Engineer: The target is a GCN5-related N-acetyltransferase from Bacillota, possibly one domain of it, and the binder is a nanobody.
Target sequence: MKFEYLVEDQKYIPLIATWLHKEFVENFKPGISLENVVQKLYSHKKLEFPITIIAKEGDQCIGTVSLFENDFKGMKVKPWLASLIVDKQHRGTGIGKGLINEITNVALNMGYKKLYLRTEHAAEYYKKLGWLFIDKRTDDSGIETELFSKEIN
Starting nanobody, numbered sequentially along the chain: QVQLQESGGGLVQAGGSLRLSCATSTHLSNLKVMAWFRQAPGKEREFVAVLWLEVSYTDYANSVKNRFTISRDNAKNTVYLQMNSLKPEDTAVYYCAASREYVKGWTASNFDNWGQGTQVTVSS

Folding the sequences together gives this model.
């Protein structure tokens, strides 16, 4: 299993966009098309926000995670872990934890000491990984979400 | 099952051009991905070109970049491979492949719908 910056291997953008659109967009942000997600992913970088890491097994992309400057406008903190997806056939095999560790190292190398996330469905997963619950909030679009942080060193 | 039929292969001199066609038994809107692969004698099928049908994305193997172009005609449910500046190394059986889902990678094992292939022979 290998981890790469998406910007260094952009042929996986359409696949990643399909996963992101289905998981985070199609039911929550109906005005955003798959092509919009594709174009946003082309803007992702290596050394500045937004950053995306992919997990690969051979030539297959099996997971993705991103680092954003902000992912919840009600909190003026940075950076945010976001867009964590593991391929359905590879779930429960530790790939998600590996992706979190890689994006945490990216945040550490950028000089951050704390990492944030929001989740609508996976609060117990992040609690088990040692993330600290902050609050339950509603965003500008009316979506309820739970906010978490983790000290990183 | 999606049926795929390649045509347009043949013998061509080095430096020449050829256009391959892949007709599908279904509307292109029912597919997510169309691709071309090729297989030279004694070698495995290798990726040549891909077209993501729902989004504006194409990609090519390094060996064919700037010489080959993948395109589509929705009215004819057909995908094309325009091959320019052909070299003897391009000699192979060319296969069309399709998927109803986005693929996770570019090896032949990621595709389960294939044409029967068309021979391209490039003479020196």
């Amino acid at each position: 299993m290998k981890f790469e910056y998406l910007v260094e291997d952009q042929k996986y953008i359409p696949l990643i966009a399909t996963w992101l659109h289905k998981e985070f967009v199609e039911n929550f942000k109906p005005g955003i098309s798959l092509e919009n997600v594709v174009q946003k992913l082309y803007s992702h970088k290596k050394l500045e926000f937004p950053i995306t890491i992919i997990a690969k097994e051979g030539d297959q992309c099996i997971g993705t995670v991103s680092l954003f400057e902000n992912d919840f406008k009600g909190m003026k903190v940075k950076p945010w872990l976001a867009s964590l997806i593991v391929d359905k056939q590879h779930r429960g095999t530790g790939i998600g934890k590996g992706l979190i560790n890689e994006i945490t190292n990216v945040a550490l190398n950028m000089g951050y000491k704390k990492l944030y996330l929001r989740t609508e469905h996976a609060a117990e997963y992040y609690k088990k990984l040692g993330w600290l619950f902050i609050d339950k909030r509603t965003d500008d679009s009316g979506i309820e979400t739970e906010l978490f942080s983790k000290e990183i060193n | 099952q999606v049926q795929l039929q390649e045509s347009g292969g043949g013998l061509v001199q080095a430096g020449g051009s050829l256009r391959l066609s892949c007709a599908t038994s279904t509307h292109l809107s029912n597919l997510k991905v169309m691709a071309w692969f090729r297989q030279a004698p004694g070698k495995e099928r290798e990726f040549v070109a891909v077209l993501w049908l729902e989004v504006s994305y194409t990609d090519y193997a390094n060996s064919v970049k700037n010489r080959f172009t993948i395109s589509r005609d929705n009215a004819k449910n057909t995908v094309y491979l325009q091959m320019n500046s052909l070299k003897p190394e391009d000699t192979a059986v060319y296969y069309c492949a399709a998927s109803r889902e986005y693929v996770k990678g570019w090896t032949a094992s990621n595709f389960d719908n294939w044409g029967q292939g068309t021979q391209v022979t490039v003479s020196s």
Nothing here was measured in a laboratory; the structures and the binding outcomes are all computed predictions. The first edit is V55W, in CDR2. What does Val55 touch, and what is the expected binding outcome relative to the working design?

Analyst: Val55 rests against the target's Leu34. The variant is likely impaired, by a large predicted margin, so Val55 stays. The model finds no placement it trusts, so there are no new contacts to read. Tryptophan is probably too bulky for a spot that valine fills.

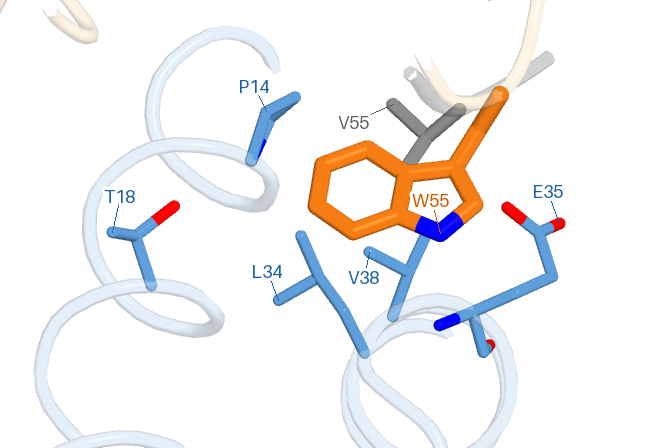
V55W laid onto the earlier design's pose, with the old side chain gray, the new one orange and the target's residues blue, including Leu34 and Glu35. In every panel, a dashed line is a polar contact in that particular model; the text follows the consensus of the predictions, so the two can differ.

Engineer: Next is Y102P, in CDR3. Tyr102 sits against the target's Thr18. Is binding to the target higher or lower after the edit?

Analyst: Higher, and by a large predicted margin, so Y102P is carried forward. Pro102 still leans on Thr18, so the contacts don't account for the gain. Proline's rigidity may help hold the loop in shape, but that is an inference.

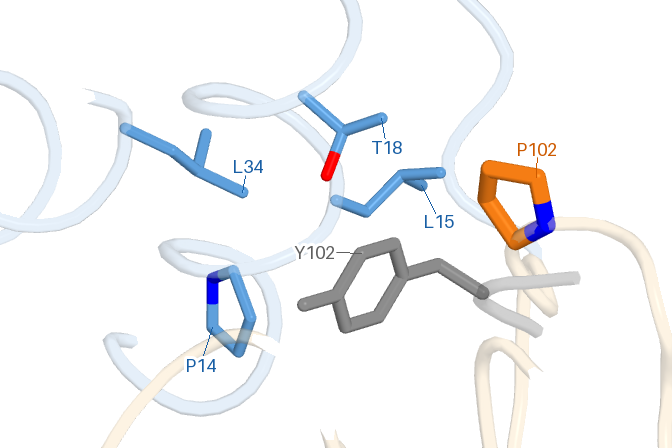
Y102P, drawn with the target's Pro14, Leu15, Thr18 and Leu34.

Engineer: The next variant is G105Y, also in CDR3. Is it a gain-of-affinity substitution?

Analyst: Gly105 only grazes the target's Asp59, so there is little contact to lose. Even so, the answer is no: predicted affinity falls heavily, and Gly105 stays. No reliable pose emerges for the tyrosine. A large ring may simply not fit where glycine has no side chain at all.

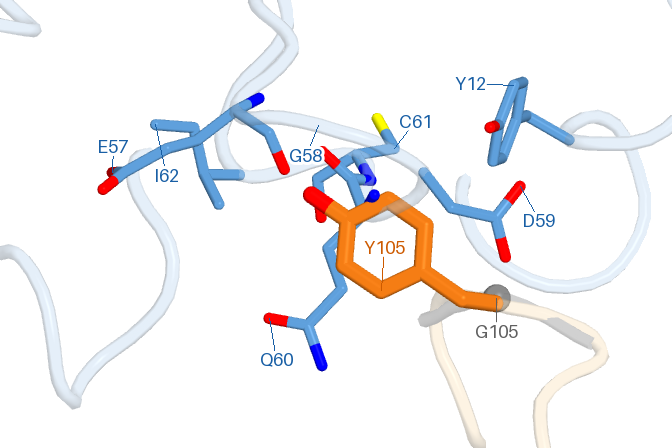
G105Y laid onto the earlier design's pose, drawn with target residues including Asp59, Gln60 and Cys61.

Engineer: Now P102K, which replaces the proline that rests on the target's Thr18. A colleague thinks this variant binds more poorly than the working design. Is that true?

Analyst: Your colleague is right, as far as the prediction goes, and the drop is large. Pro102 is kept. The model cannot place the variant with confidence. Lysine gives up proline's rigidity and adds a charge, and either could plausibly hurt here.

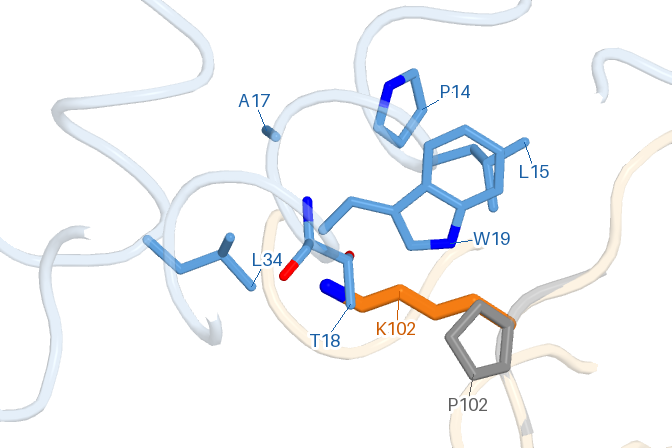
P102K laid onto the earlier design's pose, drawn with target residues including Leu15, Thr18 and Trp19.

Engineer: One position along in CDR3 is V103F. What does it do to the binder's affinity for the target?

Analyst: Val103 makes only marginal contact with the target's Leu15. The edit is nonetheless predicted to lower affinity a great deal, so valine remains. The modelled complex is not dependable enough to show what Phe103 would touch. The likely trouble is size: phenylalanine is much larger than valine.

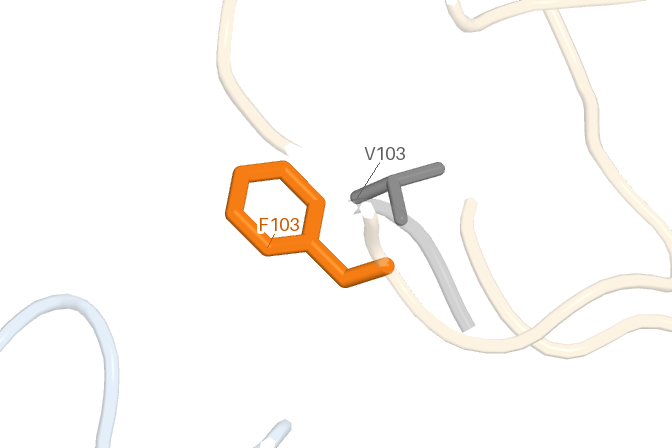
V103F laid onto the earlier design's pose; no target residue is close enough to be drawn.

Engineer: V103Y tries the other common aromatic at the same place, where valine just brushes the target's Leu15. Is binding better, or not?

Analyst: Not; it is predicted to be much worse, and Val103 stays. Again no trustworthy pose comes out. Tyrosine is as bulky as phenylalanine, and its hydroxyl brings no visible rescue, which fits the idea that large rings are unwelcome here.

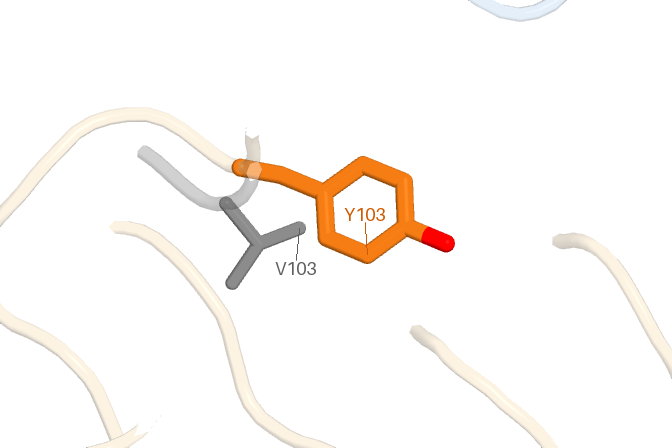
V103Y; no target residue is close enough to be drawn.

Engineer: Back to Gly105, beside the target's Asp59, with G105R. What is the expected outcome relative to the working design?

Analyst: Likely impaired, with a large predicted loss, so glycine is kept. One might hope that arginine's positive charge would pair with Asp59, but the model gives no credible pose in which to see it. As with tyrosine, a long side chain may be more than this position can take.

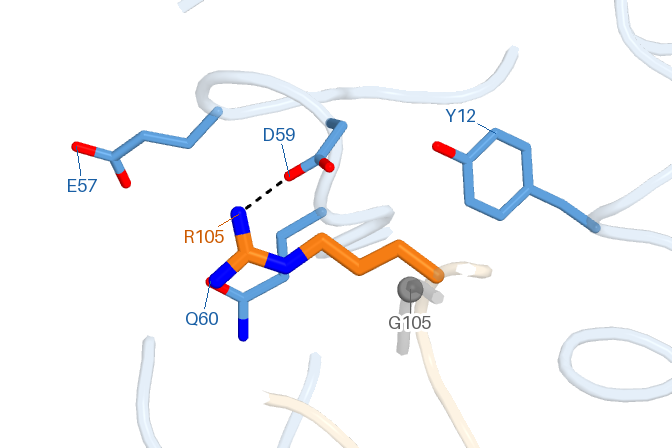
G105R, drawn with the target's Tyr12, Glu57, Asp59 and Gln60.

Engineer: W52L moves to CDR2. In the working design, Trp52 lies against the target's Pro14 and Leu15. Is binding higher or lower after the edit?

Analyst: Lower, by a wide predicted margin, and Trp52 stays. The model no longer settles on a pose worth reading. Leucine is greasy too, but it is smaller and has no aromatic ring, so it probably covers Pro14 and Leu15 less well.

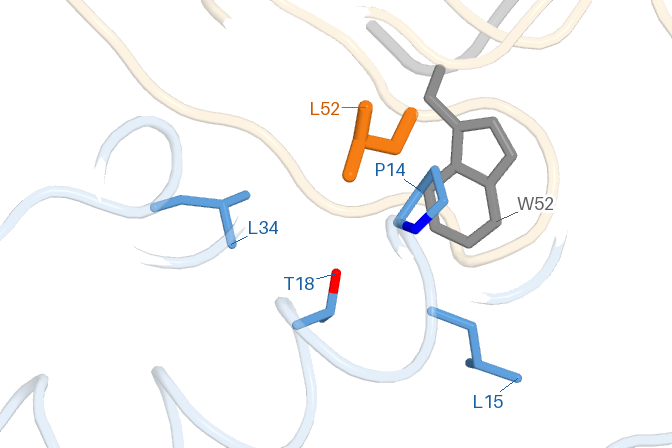
W52L, drawn with the target's Pro14, Leu15, Thr18 and Leu34.

Engineer: G105S is a much smaller change at Gly105, which has only slight contact with the target's Asp59. Is it a gain-of-affinity substitution?

Analyst: No, it is predicted to reduce affinity sharply, and glycine holds its place. The computed pose is again too uncertain to interpret. Since even serine fails, bulk alone looks like a thin explanation. The loop may need glycine's flexibility, though the contacts cannot confirm it.

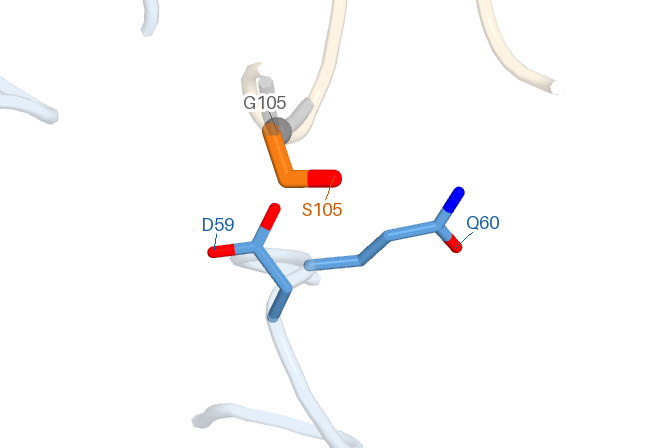
G105S laid onto the earlier design's pose, drawn with the target's Asp59 and Gln60.

Engineer: K104L concerns a busier CDR3 residue. Lys104 forms a salt bridge with the target's Asp87, hydrogen-bonds to Gln89, lies against Leu15 and Gln60, and pairs backbone to backbone with Cys61. My colleague expects the variant to bind more poorly. Is that true?

Analyst: No, it is predicted to bind much more strongly, and K104L is carried forward. The salt bridge and the bond to Gln89 disappear. The backbone pairing with Cys61 survives, as does contact with Leu15, Gln60 and Asp87, and Leu104 now also reaches the target's Trp19. A nonpolar side chain probably suits Leu15 and Trp19 better than a charged one.

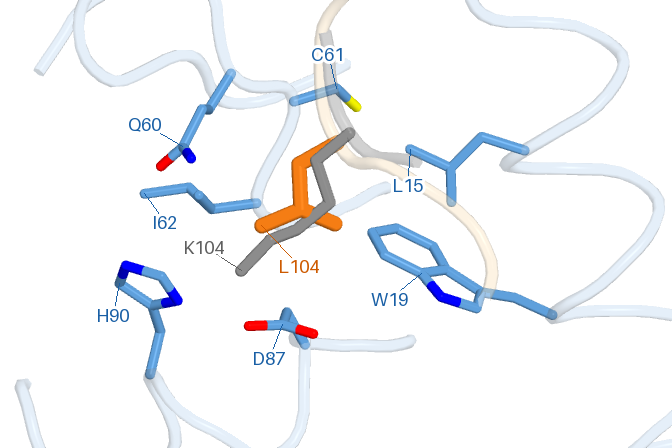
K104L, drawn with target residues including Leu15, Trp19, Cys61 and Asp87.

Engineer: L104M then swaps one nonpolar side chain for another, against the target's Leu15, Trp19, Gln60 and Asp87. What does it do to affinity?

Analyst: It is predicted to lower it, plainly but not drastically, so Leu104 stays. Met104 keeps all of those neighbors and the backbone pairing with Cys61, and adds side-chain contact with Cys61. The contacts therefore don't explain the loss.

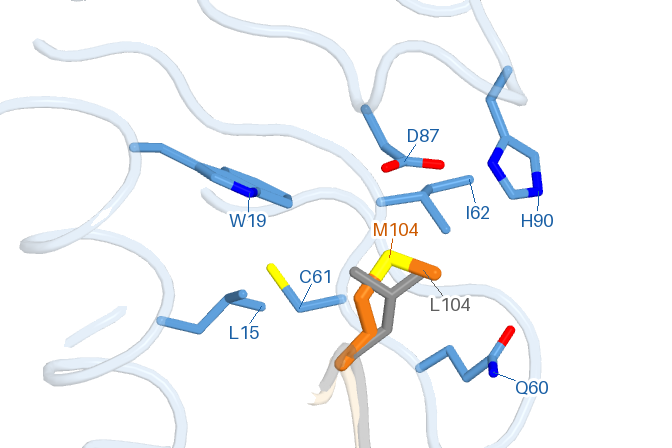
L104M, drawn with target residues including Leu15, Trp19, Cys61 and Asp87.

Engineer: In CDR2 there is E54K, a reversal of charge. Glu54 sits against the target's Leu34. Is binding better after it, or not?

Analyst: Not; the prediction is much worse, and Glu54 is retained. The model offers no firm pose for Lys54. A single contact with a nonpolar leucine does not show why the charge should matter, so the cause stays open.

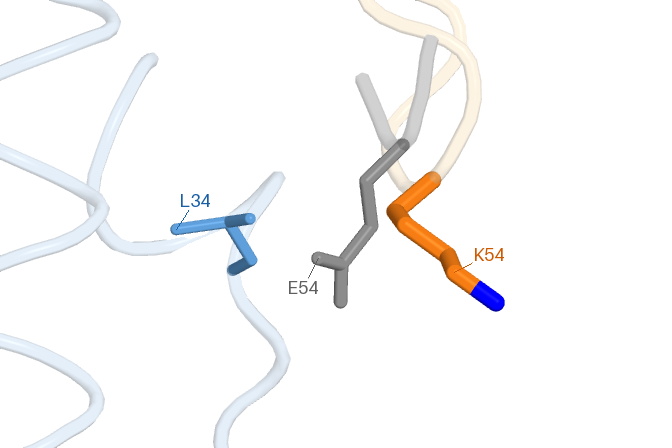
E54K, drawn with the target's Leu34.

Engineer: W106Y is in CDR3. Trp106 lies along the target's Lys11, and its backbone hydrogen-bonds to the target's Asp59. What is the expected outcome relative to the working design?

Analyst: Likely improved, by a plain predicted margin, so W106Y is carried forward. Tyr106 keeps both contacts, and its side chain adds a hydrogen bond to the backbone of Lys11. Elsewhere, the binder's Val55 now also touches the target's Glu35. The new hydrogen bond is the likeliest source of the gain.

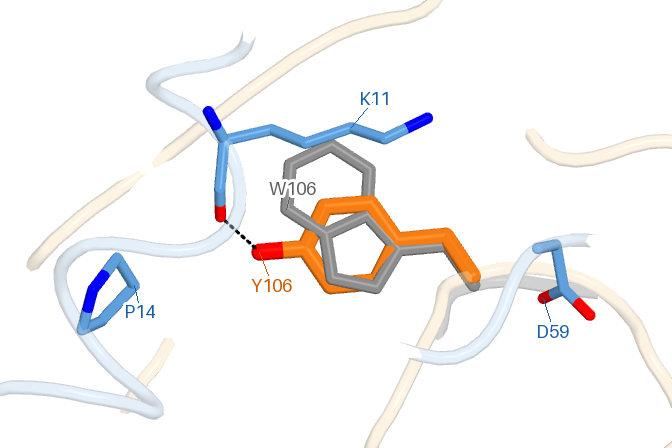
W106Y, drawn with the target's Lys11, Pro14 and Asp59.

Engineer: W52F returns to the tryptophan that covers the target's Pro14 and Leu15, this time keeping an aromatic ring. Is binding higher or lower?

Analyst: Lower, and by a lot in the prediction; Trp52 stays. No pose is convincing enough to give new contacts. An aromatic ring alone evidently doesn't satisfy the model, so tryptophan's larger surface probably matters.

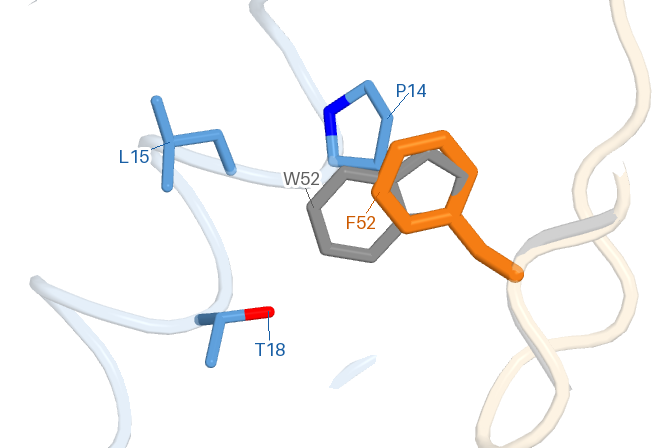
W52F laid onto the earlier design's pose, drawn with the target's Pro14, Leu15 and Thr18.

Engineer: Y57K is another CDR2 edit. Tyr57 rests on the target's Pro14. Is it a gain-of-affinity substitution?

Analyst: No, predicted affinity drops steeply, and Tyr57 is kept. The variant's pose is too doubtful to read. Lysine trades an aromatic ring for a positive charge, probably a poor match for Pro14, with the target's own Lys11 nearby.

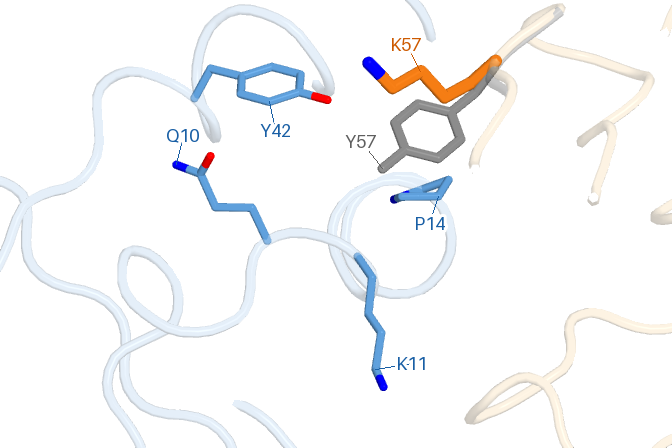
Y57K laid onto the earlier design's pose, drawn with the target's Gln10, Lys11, Pro14 and Tyr42.

Engineer: V55G strips the side chain from Val55, which now meets the target's Leu34 and Glu35. My colleague says this variant binds more poorly than the working design. Do you agree?

Analyst: Yes, the prediction sides with your colleague, and the fall is large. Val55 stays. The model reaches no secure pose. Glycine has no side chain to offer Leu34, so this spot seems to want a side chain of moderate size, neither absent nor as large as tryptophan.

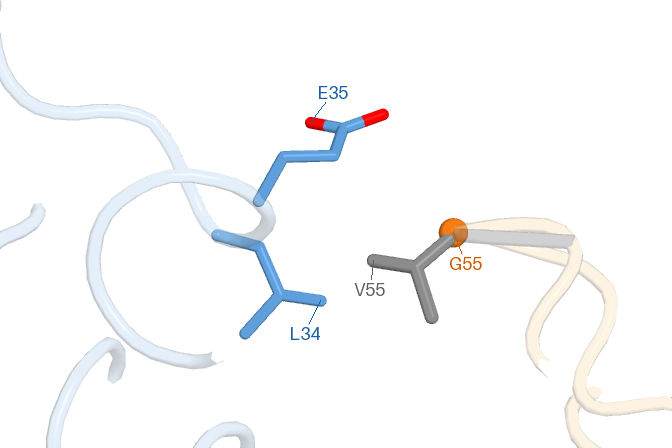
V55G laid onto the earlier design's pose, drawn with the target's Leu34 and Glu35.

Engineer: D59Q changes the binder's own Asp59, in CDR2, which sits at the edge of contact with the target's Lys11. What does it do to affinity?

Analyst: It is predicted to lower it, clearly though not severely, so the binder keeps Asp59. Gln59 actually makes fuller contact with Lys11. What it lacks is the negative charge, which may have been favorable near a lysine.

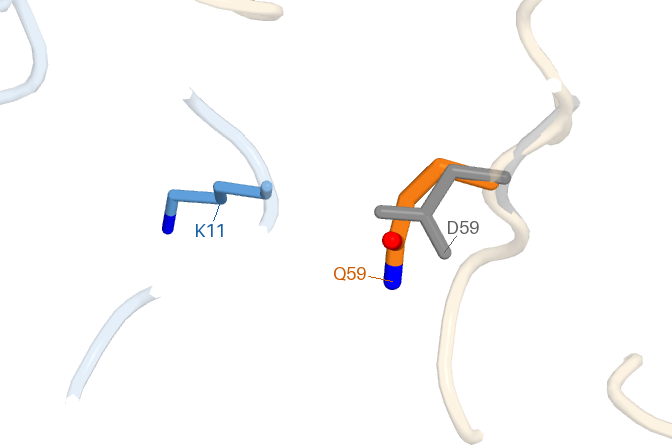
D59Q, drawn with the target's Lys11.

Engineer: W52Y puts tyrosine where Trp52 covers the target's Pro14 and Leu15. Is binding better, or not?

Analyst: Not; it is predicted to be far worse, and tryptophan remains. Once more the model commits to no pose. Tyrosine is smaller and more polar than tryptophan, and probably a weaker cover for two nonpolar residues.

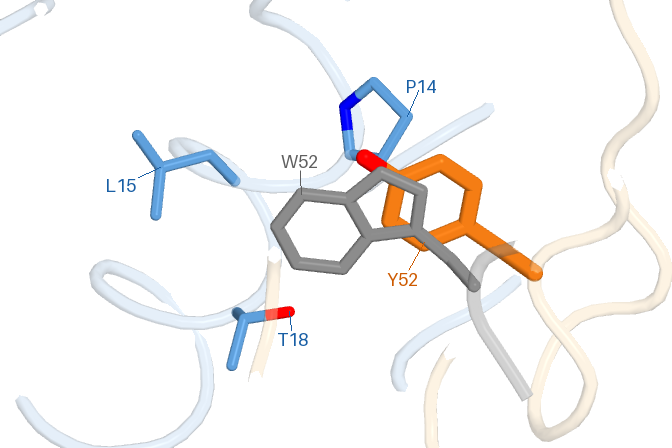
W52Y, drawn with the target's Pro14, Leu15 and Thr18.

Engineer: Which design stands at the end, and what does it carry?

Analyst: The best design is the one with Y102P, K104L and W106Y together, predicted to bind far better than the start.
Final nanobody sequence: QVQLQESGGGLVQAGGSLRLSCATSTHLSNLKVMAWFRQAPGKEREFVAVLWLEVSYTDYANSVKNRFTISRDNAKNTVYLQMNSLKPEDTAVYYCAASREPVLGYTASNFDNWGQGTQVTVSS

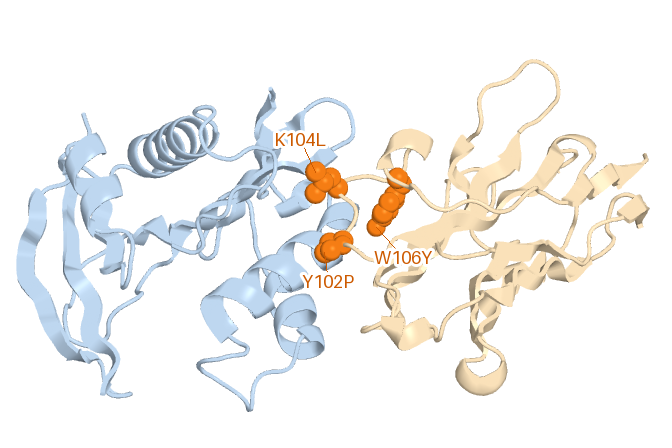
The whole final complex, target pale blue and binder pale orange, with the side chains that differ from the start shown as orange spheres.

Engineer: So what does this target want from a binder?

Analyst: The predictions favor a nonpolar CDR3 residue at 104, against the target's Leu15 and Trp19, with leucine ahead of both lysine and methionine. They favor tyrosine at 106, where it can bond to the backbone of Lys11, and proline at 102, beside Thr18. Small residues suit the positions between: valine at 103, where large aromatics fail, and glycine at 105, where even serine does.

In CDR2, they favor tryptophan at 52 over Pro14 and Leu15, since leucine, phenylalanine and tyrosine all fall short. Valine suits 55, against Leu34 and Glu35, better than glycine or tryptophan. Lysine is best avoided at 54, 57 and 102, and the binder's Asp59 is better left acidic than changed to glutamine.

Thr107 and Asn110 were never varied. In the final model they hydrogen-bond to the target's Asp59, and Asn110 also to Gln60, so keeping them is sensible but untested. The broader lesson is that a salt bridge can be worth less than a good nonpolar fit, at least in these predictions.